Q: The target is a putative transcriptional regulator from Nitrososphaerota, or possibly one domain of it.

Target: METEFEKEARTRNHVECQVDEIWSVLGKTWALLILKKLSESKSTRFNEIKKAIPMISNTVLSERLRDLEDNGLITKKIYAQVPIRVEYSITKHTQDLGKILRHLDKWVEQRKKPTKKR

Starting minibinder: SKKKKKLVKQFEKEVKLFGKDTSSKEYKDAADDLADFVEENNVKLFSNDKYSKEFEKAFGKVLKGVGLDPKTDDDYDDLFNLFADVVRDYQN

The predicted pose of the binder on its target:
Amino acid sequence: METEFEKEARTRNHVECQVDEIWSVLGKTWALLILKKLSESKSTRFNEIKKAIPMISNTVLSERLRDLEDNGLITKKIYAQVPIRVEYSITKHTQDLGKILRHLDKWVEQRKKPTKKR
Amino acid sequence: SKKKKKLVKQFEKEVKLFGKDTSSKEYKDAADDLADFVEENNVKLFSNDKYSKEFEKAFGKVLKGVGLDPKTDDDYDDLFNLFADVVRDYQN
Repeated sequence: METEFEKEARTRNHVECQVDEIWSVLGKTWALLILKKLSESKSTRFNEIKKAIPMISNTVLSERLRDLEDNGLITKKIYAQVPIRVEYSITKHTQDLGKILRHLDKWVEQRKKPTKKR
Repeated sequence: SKKKKKLVKQFEKEVKLFGKDTSSKEYKDAADDLADFVEENNVKLFSNDKYSKEFEKAFGKVLKGVGLDPKTDDDYDDLFNLFADVVRDYQN
């Protein structure tokens, strides 16, 4: 049995890891683009995210969504219906990040403009 | 193994949530093979591209066993995601 002191010390160490984990998760391939796509809609199915990022594999998308959910950046909602429906949404606490990502997207679009004009 | 039986049972539960029949030999053999792959490769699902691709291939056989086609059925990808979560939970 773990003591209360041991639980608290382990919890403090996990807080430090979670801050590093969030930066590590955001830096992984597709993570920011997934968050941007989720910020553009009320909720989104796995298949719909896949269609929006066609180069991503099912295994990578599943891993990214699990990481994002584990770090509180997205939530998964399961609708009890036939067939079952599972949807993802950006969390309320992450909505400001969605706005930042949309501004970043605008900056990226500016870099795509033809640069060969003189 | 007892843990493998639990994994196979959970796979069946997820497939049934999509209204599919799991009684065929093709499904049962493929689900058992996928569970064997997961047990034999005590490696996180995404730690190596080879394992990820082999998992996707084995999963494809499972869903072929219940008549889902990745080219024509939107539910294929969504069910993949549920299976991946089941596998991650099993390995933890």

How does this design sit on the target?

A: Mainly through helix 4, where Asp74, Asp77, Asp78, Asp85 and other acidic residues pair with target lysines and arginines. The binder's helix 3 and loop residue Phe46 lie against target Thr59, while helix 1 meets a target loop at Pro83 and Ile84. All structures and binding changes here are computed predictions, not measurements.

Q: Each step alters the baseline, the best binder so far. Is predicted binding preserved, improved or reduced following Leu17 to Met, Ser52 to Val, Asp78 to Asn and Phe80 to His?

A: Reduced, so the baseline stays. Neutral Asn78 loses the salt bridge to target Arg45 and the hydrogen bond to target Asn47's backbone. Met17 also loses a backbone hydrogen bond to target Ile84. Either site may contribute.

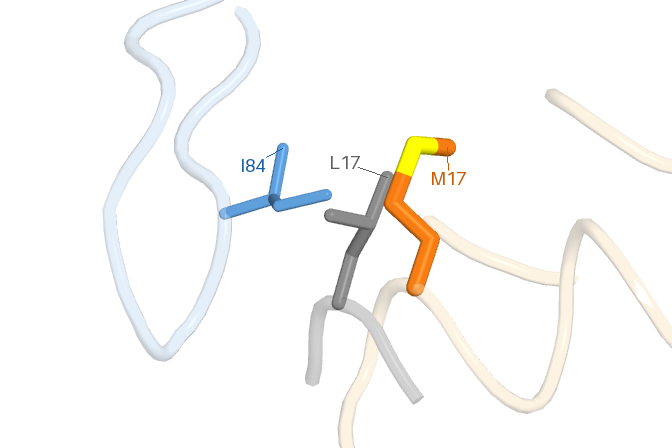
Leu17 to Met beside target Ile84, with the old side chain gray, the new one orange and the target blue. These views use one predicted model apiece and draw its polar contacts as dashes; the text goes by what most predictions agree on, which may be fewer bonds.

Q: Would Phe46 to Trp, Asp75 to Gly, Asn81 to Glu and Ala84 to Val help or hurt the modelled interaction?

A: Hurt, badly. The binder can no longer be placed reliably. In the baseline, Asp75 pairs with target Arg45 and Asn81 hydrogen-bonds to target Ser62 and Tyr88, but no single substitution can be blamed.

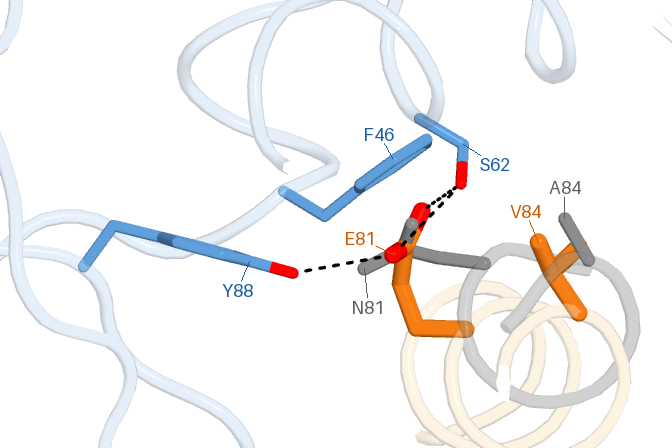
Asn81 to Glu and Ala84 to Val, with target Phe46, Ser62 and Tyr88.

Q: Is the effect of Asp74 to Glu and Asp77 to Thr on predicted affinity positive, negative or null?

A: Negative. Glu74 keeps its charge but loses the salt bridge to target Lys51. Uncharged Thr77 still touches target Phe46, but gives up the pairing with target Lys50 and hydrogen bonds to target Asn47 and Asn58. This polar patch seems to suit the aspartates.

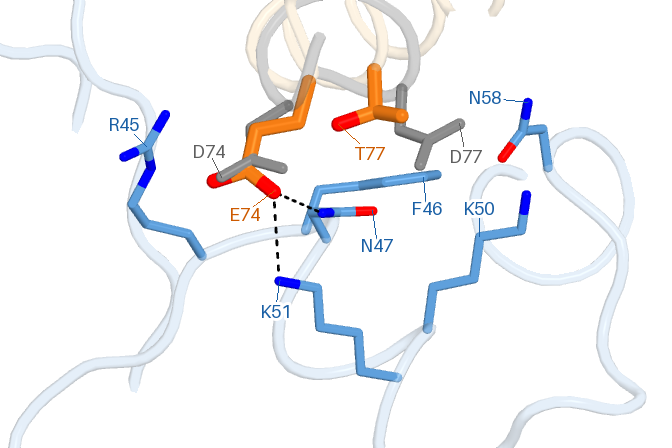
Asp77 to Thr and Asp74 to Glu, with target Phe46, Asn47, Lys50, Lys51 and Asn58.

Q: How does binding fare following Phe46 to Ile and Arg88 to Glu?

A: It is predicted to fall. The smaller Ile46 loses contact with target Thr59 and Ser62. Glu88 drops a hydrogen bond to that serine and sits near target Glu63, where like charges may repel.

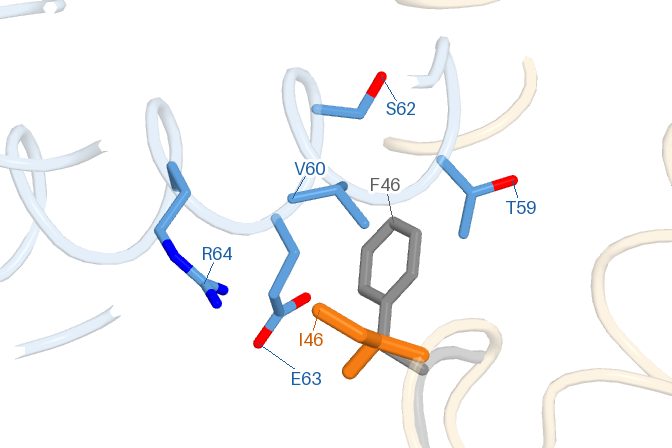
Binder Phe46 to Ile, with target Thr59, Val60, Ser62 and Glu63.

Q: Would Asp78 to Tyr and Asn81 to His help or hurt?

A: Hurt greatly, by prediction, leaving no dependable pose. Rings replace compact polar groups that bond to target Arg45, Asn47, Ser62 and Tyr88, so added bulk and lost charge are both plausible causes.

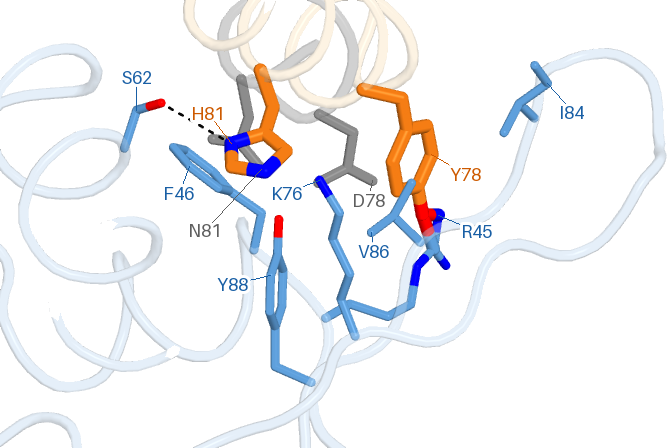
Asn81 to His and Asp78 to Tyr, with target Arg45, Phe46, Ser62 and Tyr88.

Q: What is the expected effect on affinity of Asp78 to Gln, Phe80 to Met, Asp85 to Asn and Asn92 to Ser?

A: Strongly negative, and the binder's placement becomes uncertain. Removing the carboxylates that pair with target Arg45, Arg66 and Lys76 probably weakens the match to this basic surface.

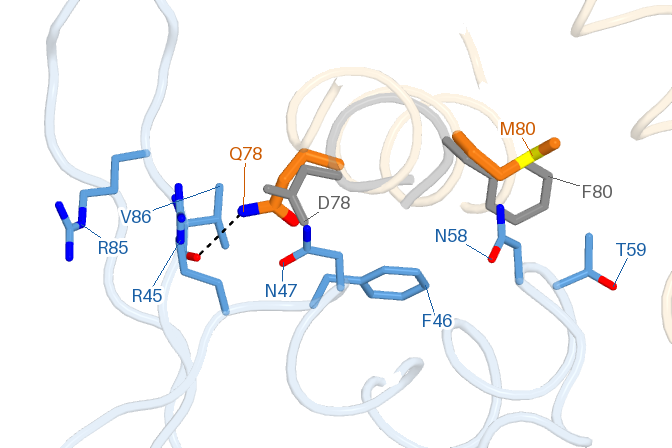
Asp78 to Gln and Phe80 to Met, with target Arg45, Asn47, Asn58 and Thr59.

Q: Is binding preserved, improved or reduced following Phe46 to Asn, Phe80 to His, Asn81 to Phe and Leu82 to Ile?

A: Sharply reduced in the prediction, with no trustworthy new contacts to read. Both binder phenylalanines against target Thr59 become more polar, while Phe81 cannot supply asparagine's side-chain hydrogen bonds. Any of these could matter.

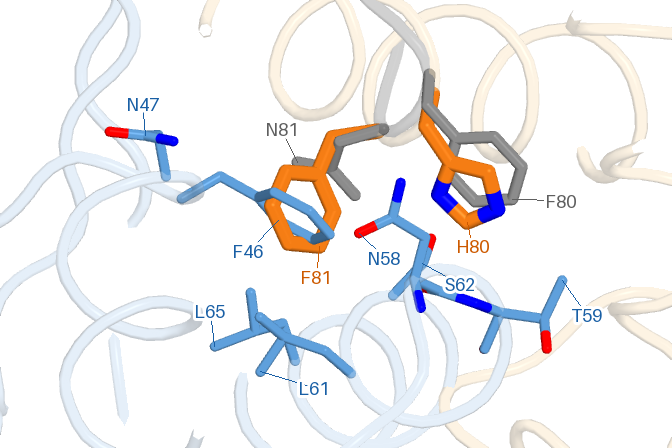
Asn81 to Phe and Phe80 to His, laid onto the baseline pose beside target Phe46, Asn58, Thr59 and Ser62.

Q: Would Leu17 to Gln, Asp78 to Asn, Phe80 to Gln and Asn81 to His help or hurt the modelled interaction?

A: Hurt severely, and no clear binding arrangement emerges. The binder gives up a charge facing target Arg45 and a ring resting on target Asn58 and Thr59, though the four effects cannot be separated.

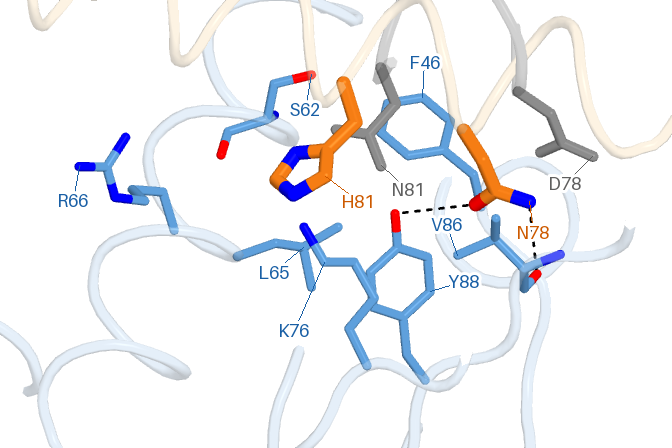
Asn81 to His and Asp78 to Asn, with target Phe46, Ser62 and Tyr88.

Q: Are Leu17 to Tyr, Phe46 to Asp, Asp77 to Thr and Leu82 to His positive, negative or null for predicted affinity?

A: Very negative, with the pose unresolved. Asp46 puts an acid where the binder's ring lies against target Glu63, and Thr77 removes the partner of target Lys50. Both are plausible costs.

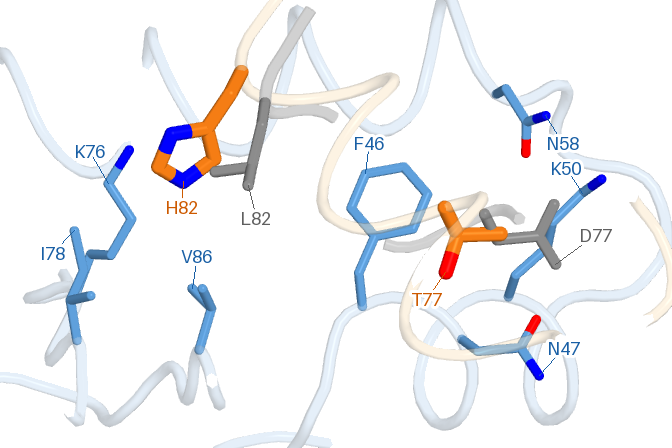
Asp77 to Thr and Leu82 to His, with target Asn47, Lys50, Asn58 and Val86.

Q: What happens to binding following Glu56 to Asp, Asn81 to Glu, Val86 to Pro and Arg88 to Gln?

A: It is predicted to weaken, so the starting design remains the baseline. Glu81 keeps the hydrogen bonds to target Ser62 and Tyr88, but the shorter Asp56 loses those to target Thr59, and helix 1 loses contacts with target Pro83 and Ile84. Proline may also distort helix 4.

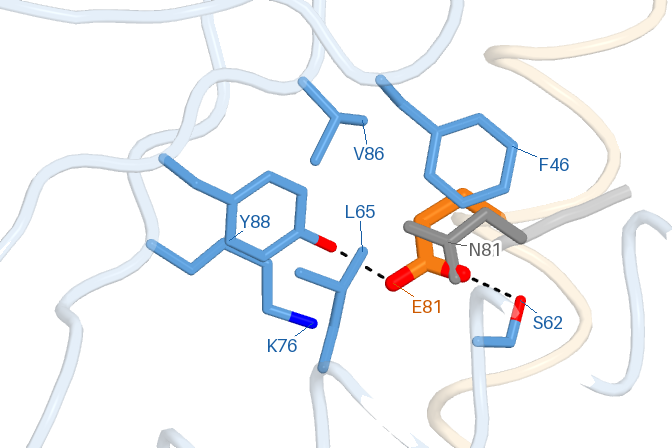
Asn81 to Glu, with target Phe46, Ser62, Val86 and Tyr88.

Q: Would Leu17 to Gln alone help or hurt?

A: Help, the prediction says, and Gln17 enters the baseline. Like leucine, it rests against target Ile84 and shares a backbone hydrogen bond with it, so the contacts do not explain the gain.

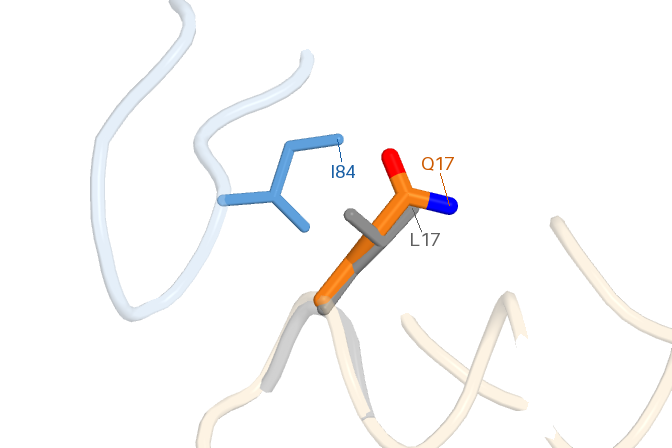
Leu17 to Gln beside target Ile84.

Q: Is the effect of Asp78 to Asn and Ala84 to Ser on computed affinity positive, negative or null?

A: Negative, so neither is kept. Asn78 still hydrogen-bonds to target Asn47, but target Arg45 loses its salt bridges to binder positions 75 and 78. Ser84, like alanine, only grazes target Ser62, making the lost charge the likelier cause.

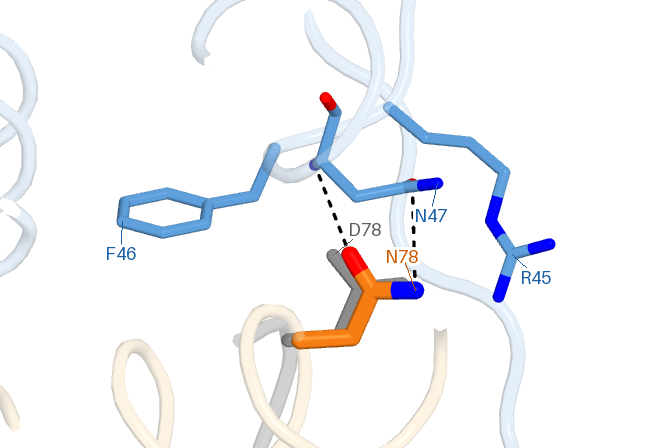
Asp78 to Asn, with target Arg45, Phe46 and Asn47.

Q: Is predicted binding preserved, improved or reduced following Ser52 to Thr, Asp78 to Tyr, Phe80 to Asn and Arg88 to Asp?

A: Greatly reduced, without a credible pose. This step again removes the acid at 78 and the ring against target Asn58 and Thr59, which may leave helix 4 poorly anchored.

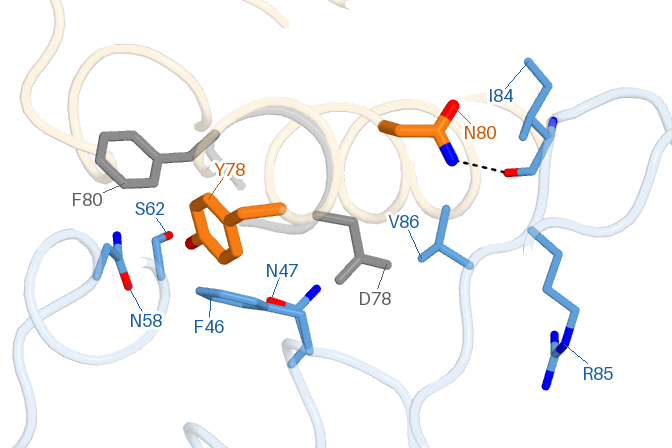
Asp78 to Tyr and Phe80 to Asn, with target Phe46, Asn47 and Asn58.

Q: Would Gln17 to Leu, Phe55 to Leu, Asp78 to Glu and Arg88 to Gln help or hurt the modelled interaction?

A: Help, and all four carry forward. Glu78 keeps the salt bridge to target Arg45 and, perhaps through its longer reach, bonds to the backbones of both target Phe46 and Asn47. Gln88 removes a positive charge beside target Arg66, possibly easing repulsion. Leu17 keeps the same contacts, and Leu55 has no lasting contact with the target. The credit belongs to the set.

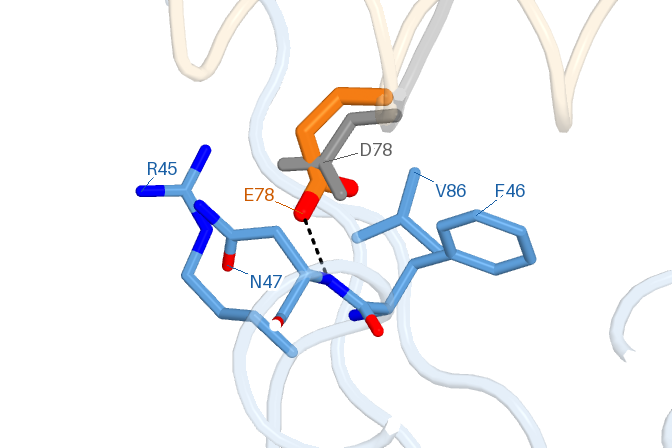
Asp78 to Glu, with target Arg45, Phe46, Asn47 and Val86.

Q: What effect do Leu17 to Gln and Asp85 to Leu have on predicted affinity?

A: A positive one, and both join the baseline. Leu85 trades a salt bridge with target Lys76 for packing, plausibly along the lysine's hydrocarbon stem. Binder Leu82 now meets target Ile84, though Asn81 loses its bond to target Ser62. Position 17's contacts are unchanged, but glutamine helps on its own in an earlier step, so Leu85's share is uncertain.

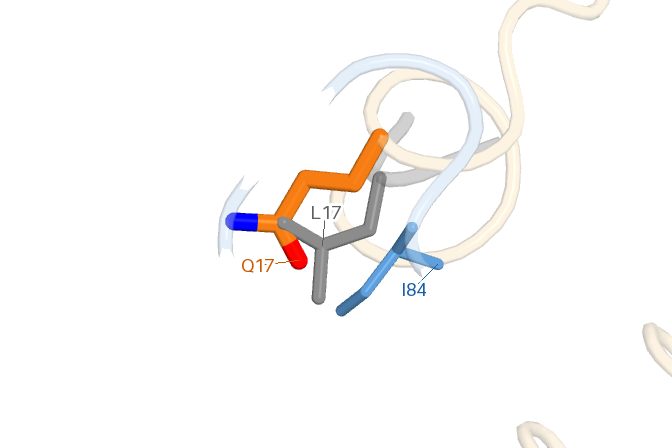
Leu17 to Gln, with target Ile84.

Q: How does binding respond to Gln17 to Arg, Gly19 to Asn, Glu78 to Asp and Asn81 to Ser?

A: It is predicted to drop steeply, so the baseline holds. Asp78 still pairs with target Arg45 but loses its packing and the bond to target Phe46's backbone. Ser81 loses the bond to target Tyr88. Contacts at binder positions 17 and 19 persist, which suggests the shortened side chains are the problem.

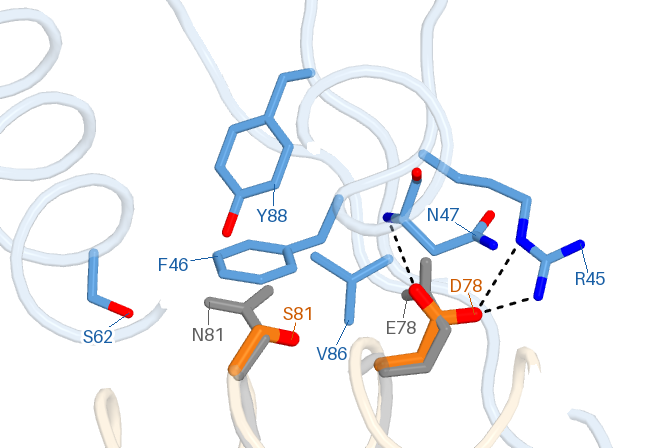
Glu78 to Asp and Asn81 to Ser, with target Arg45, Phe46, Asn47 and Tyr88.

Q: Would Phe18 to Asp and Glu56 to Ala help or hurt?

A: Hurt considerably in the prediction, leaving the binder's position in doubt. A charged aspartate is probably a poor replacement for the ring against target Pro83, and alanine may be too short to reach target Thr59.

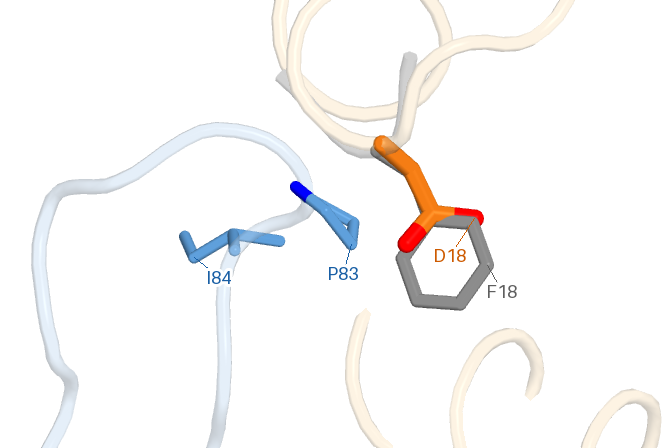
Phe18 to Asp, laid onto the baseline pose beside target Pro83 and Ile84.

Q: Are Gln17 to Glu, Ser52 to Thr, Glu78 to Asp and Asn81 to Ser positive, negative or null for expected affinity?

A: Strongly negative. Shortening binder residues 78 and 81 again removes hydrogen bonds to target Phe46 and Tyr88, which supports the idea that reach matters. Thr52 also loses serine's bond to target Thr59, while Glu17 stays on target Ile84.

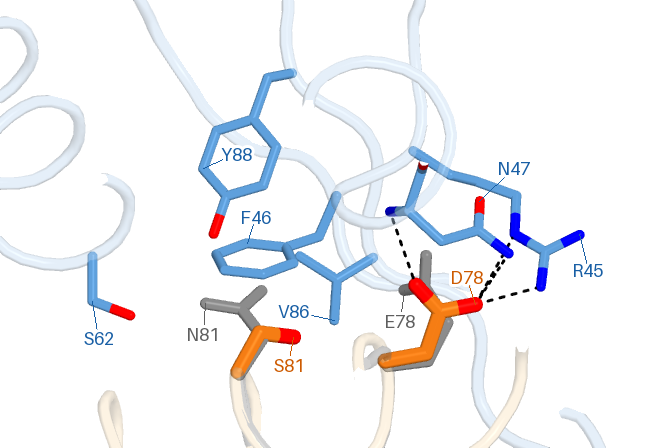
Glu78 to Asp and Asn81 to Ser beside target Arg45, Phe46, Asn47 and Tyr88.

Q: Is predicted binding preserved, improved or reduced following Lys13 to Glu, Gln17 to Leu, Glu78 to Asp and Leu85 to Asp?

A: Much reduced. Asp78 retains only its salt bridge to target Arg45, and Leu17 loses the backbone bond to target Ile84. Glu13 has no consistent target partner. Asp85 pairs with target Lys76 again and Asn81 regains its bond to target Ser62, apparently without making up the difference.

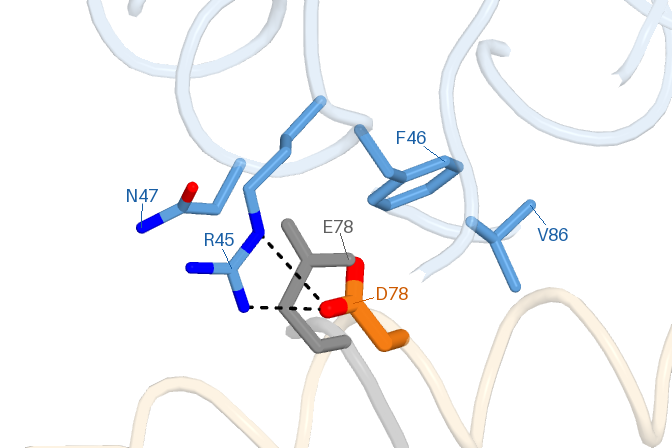
Glu78 to Asp, with target Arg45, Phe46, Asn47 and Val86.

Q: Which design comes out best overall?

A: The one carrying Leu17 to Gln, Phe55 to Leu, Asp78 to Glu, Asp85 to Leu and Arg88 to Gln. Its predicted binding is far better than the starting design's, and its interface is modelled with confidence.

Its sequence is: SKKKKKLVKQFEKEVKQFGKDTSSKEYKDAADDLADFVEENNVKLFSNDKYSKELEKAFGKVLKGVGLDPKTDDDYDELFNLFALVVQDYQN

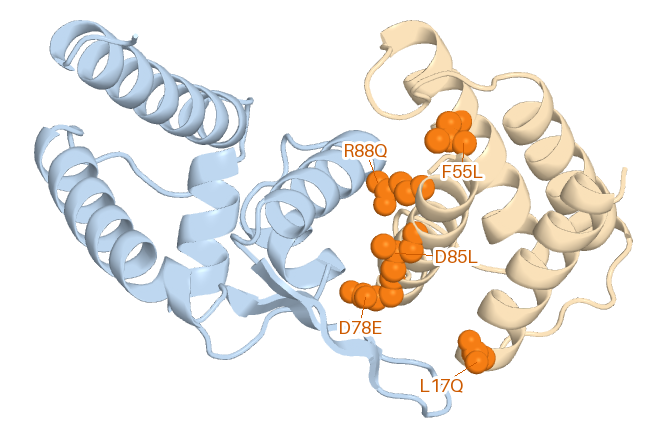
The whole final complex, with the target pale blue, the binder pale orange and side chains that differ from the start as orange spheres.

Q: What does this target want from a binder?

A: The predictions favor an acidic helix 4 with side chains of suitable reach. Glu78 pairs with target Arg45 and bonds to the adjoining backbone, Asp77 bonds to target Asn58, and Asn81 reaches target Tyr88. On either side, Asp74 and Asp89 pair with target Lys51 and Arg66. Charge is not needed everywhere: Leu85 and Gln88 lie against target Lys76 and Arg66, though neither is tested alone.

Around that core, they favor Gln17 against target Ile84, Ser52 and Glu56 at target Thr59, and keeping the binder's phenylalanines at 18, 46 and 80 for packing.

They disfavor neutralizing or shortening binder Glu78, putting threonine at 77, placing serine or a ring at 81, adding an acid at 88, and making those phenylalanines polar. These warnings come from combined substitutions, so the cost of each remains an inference.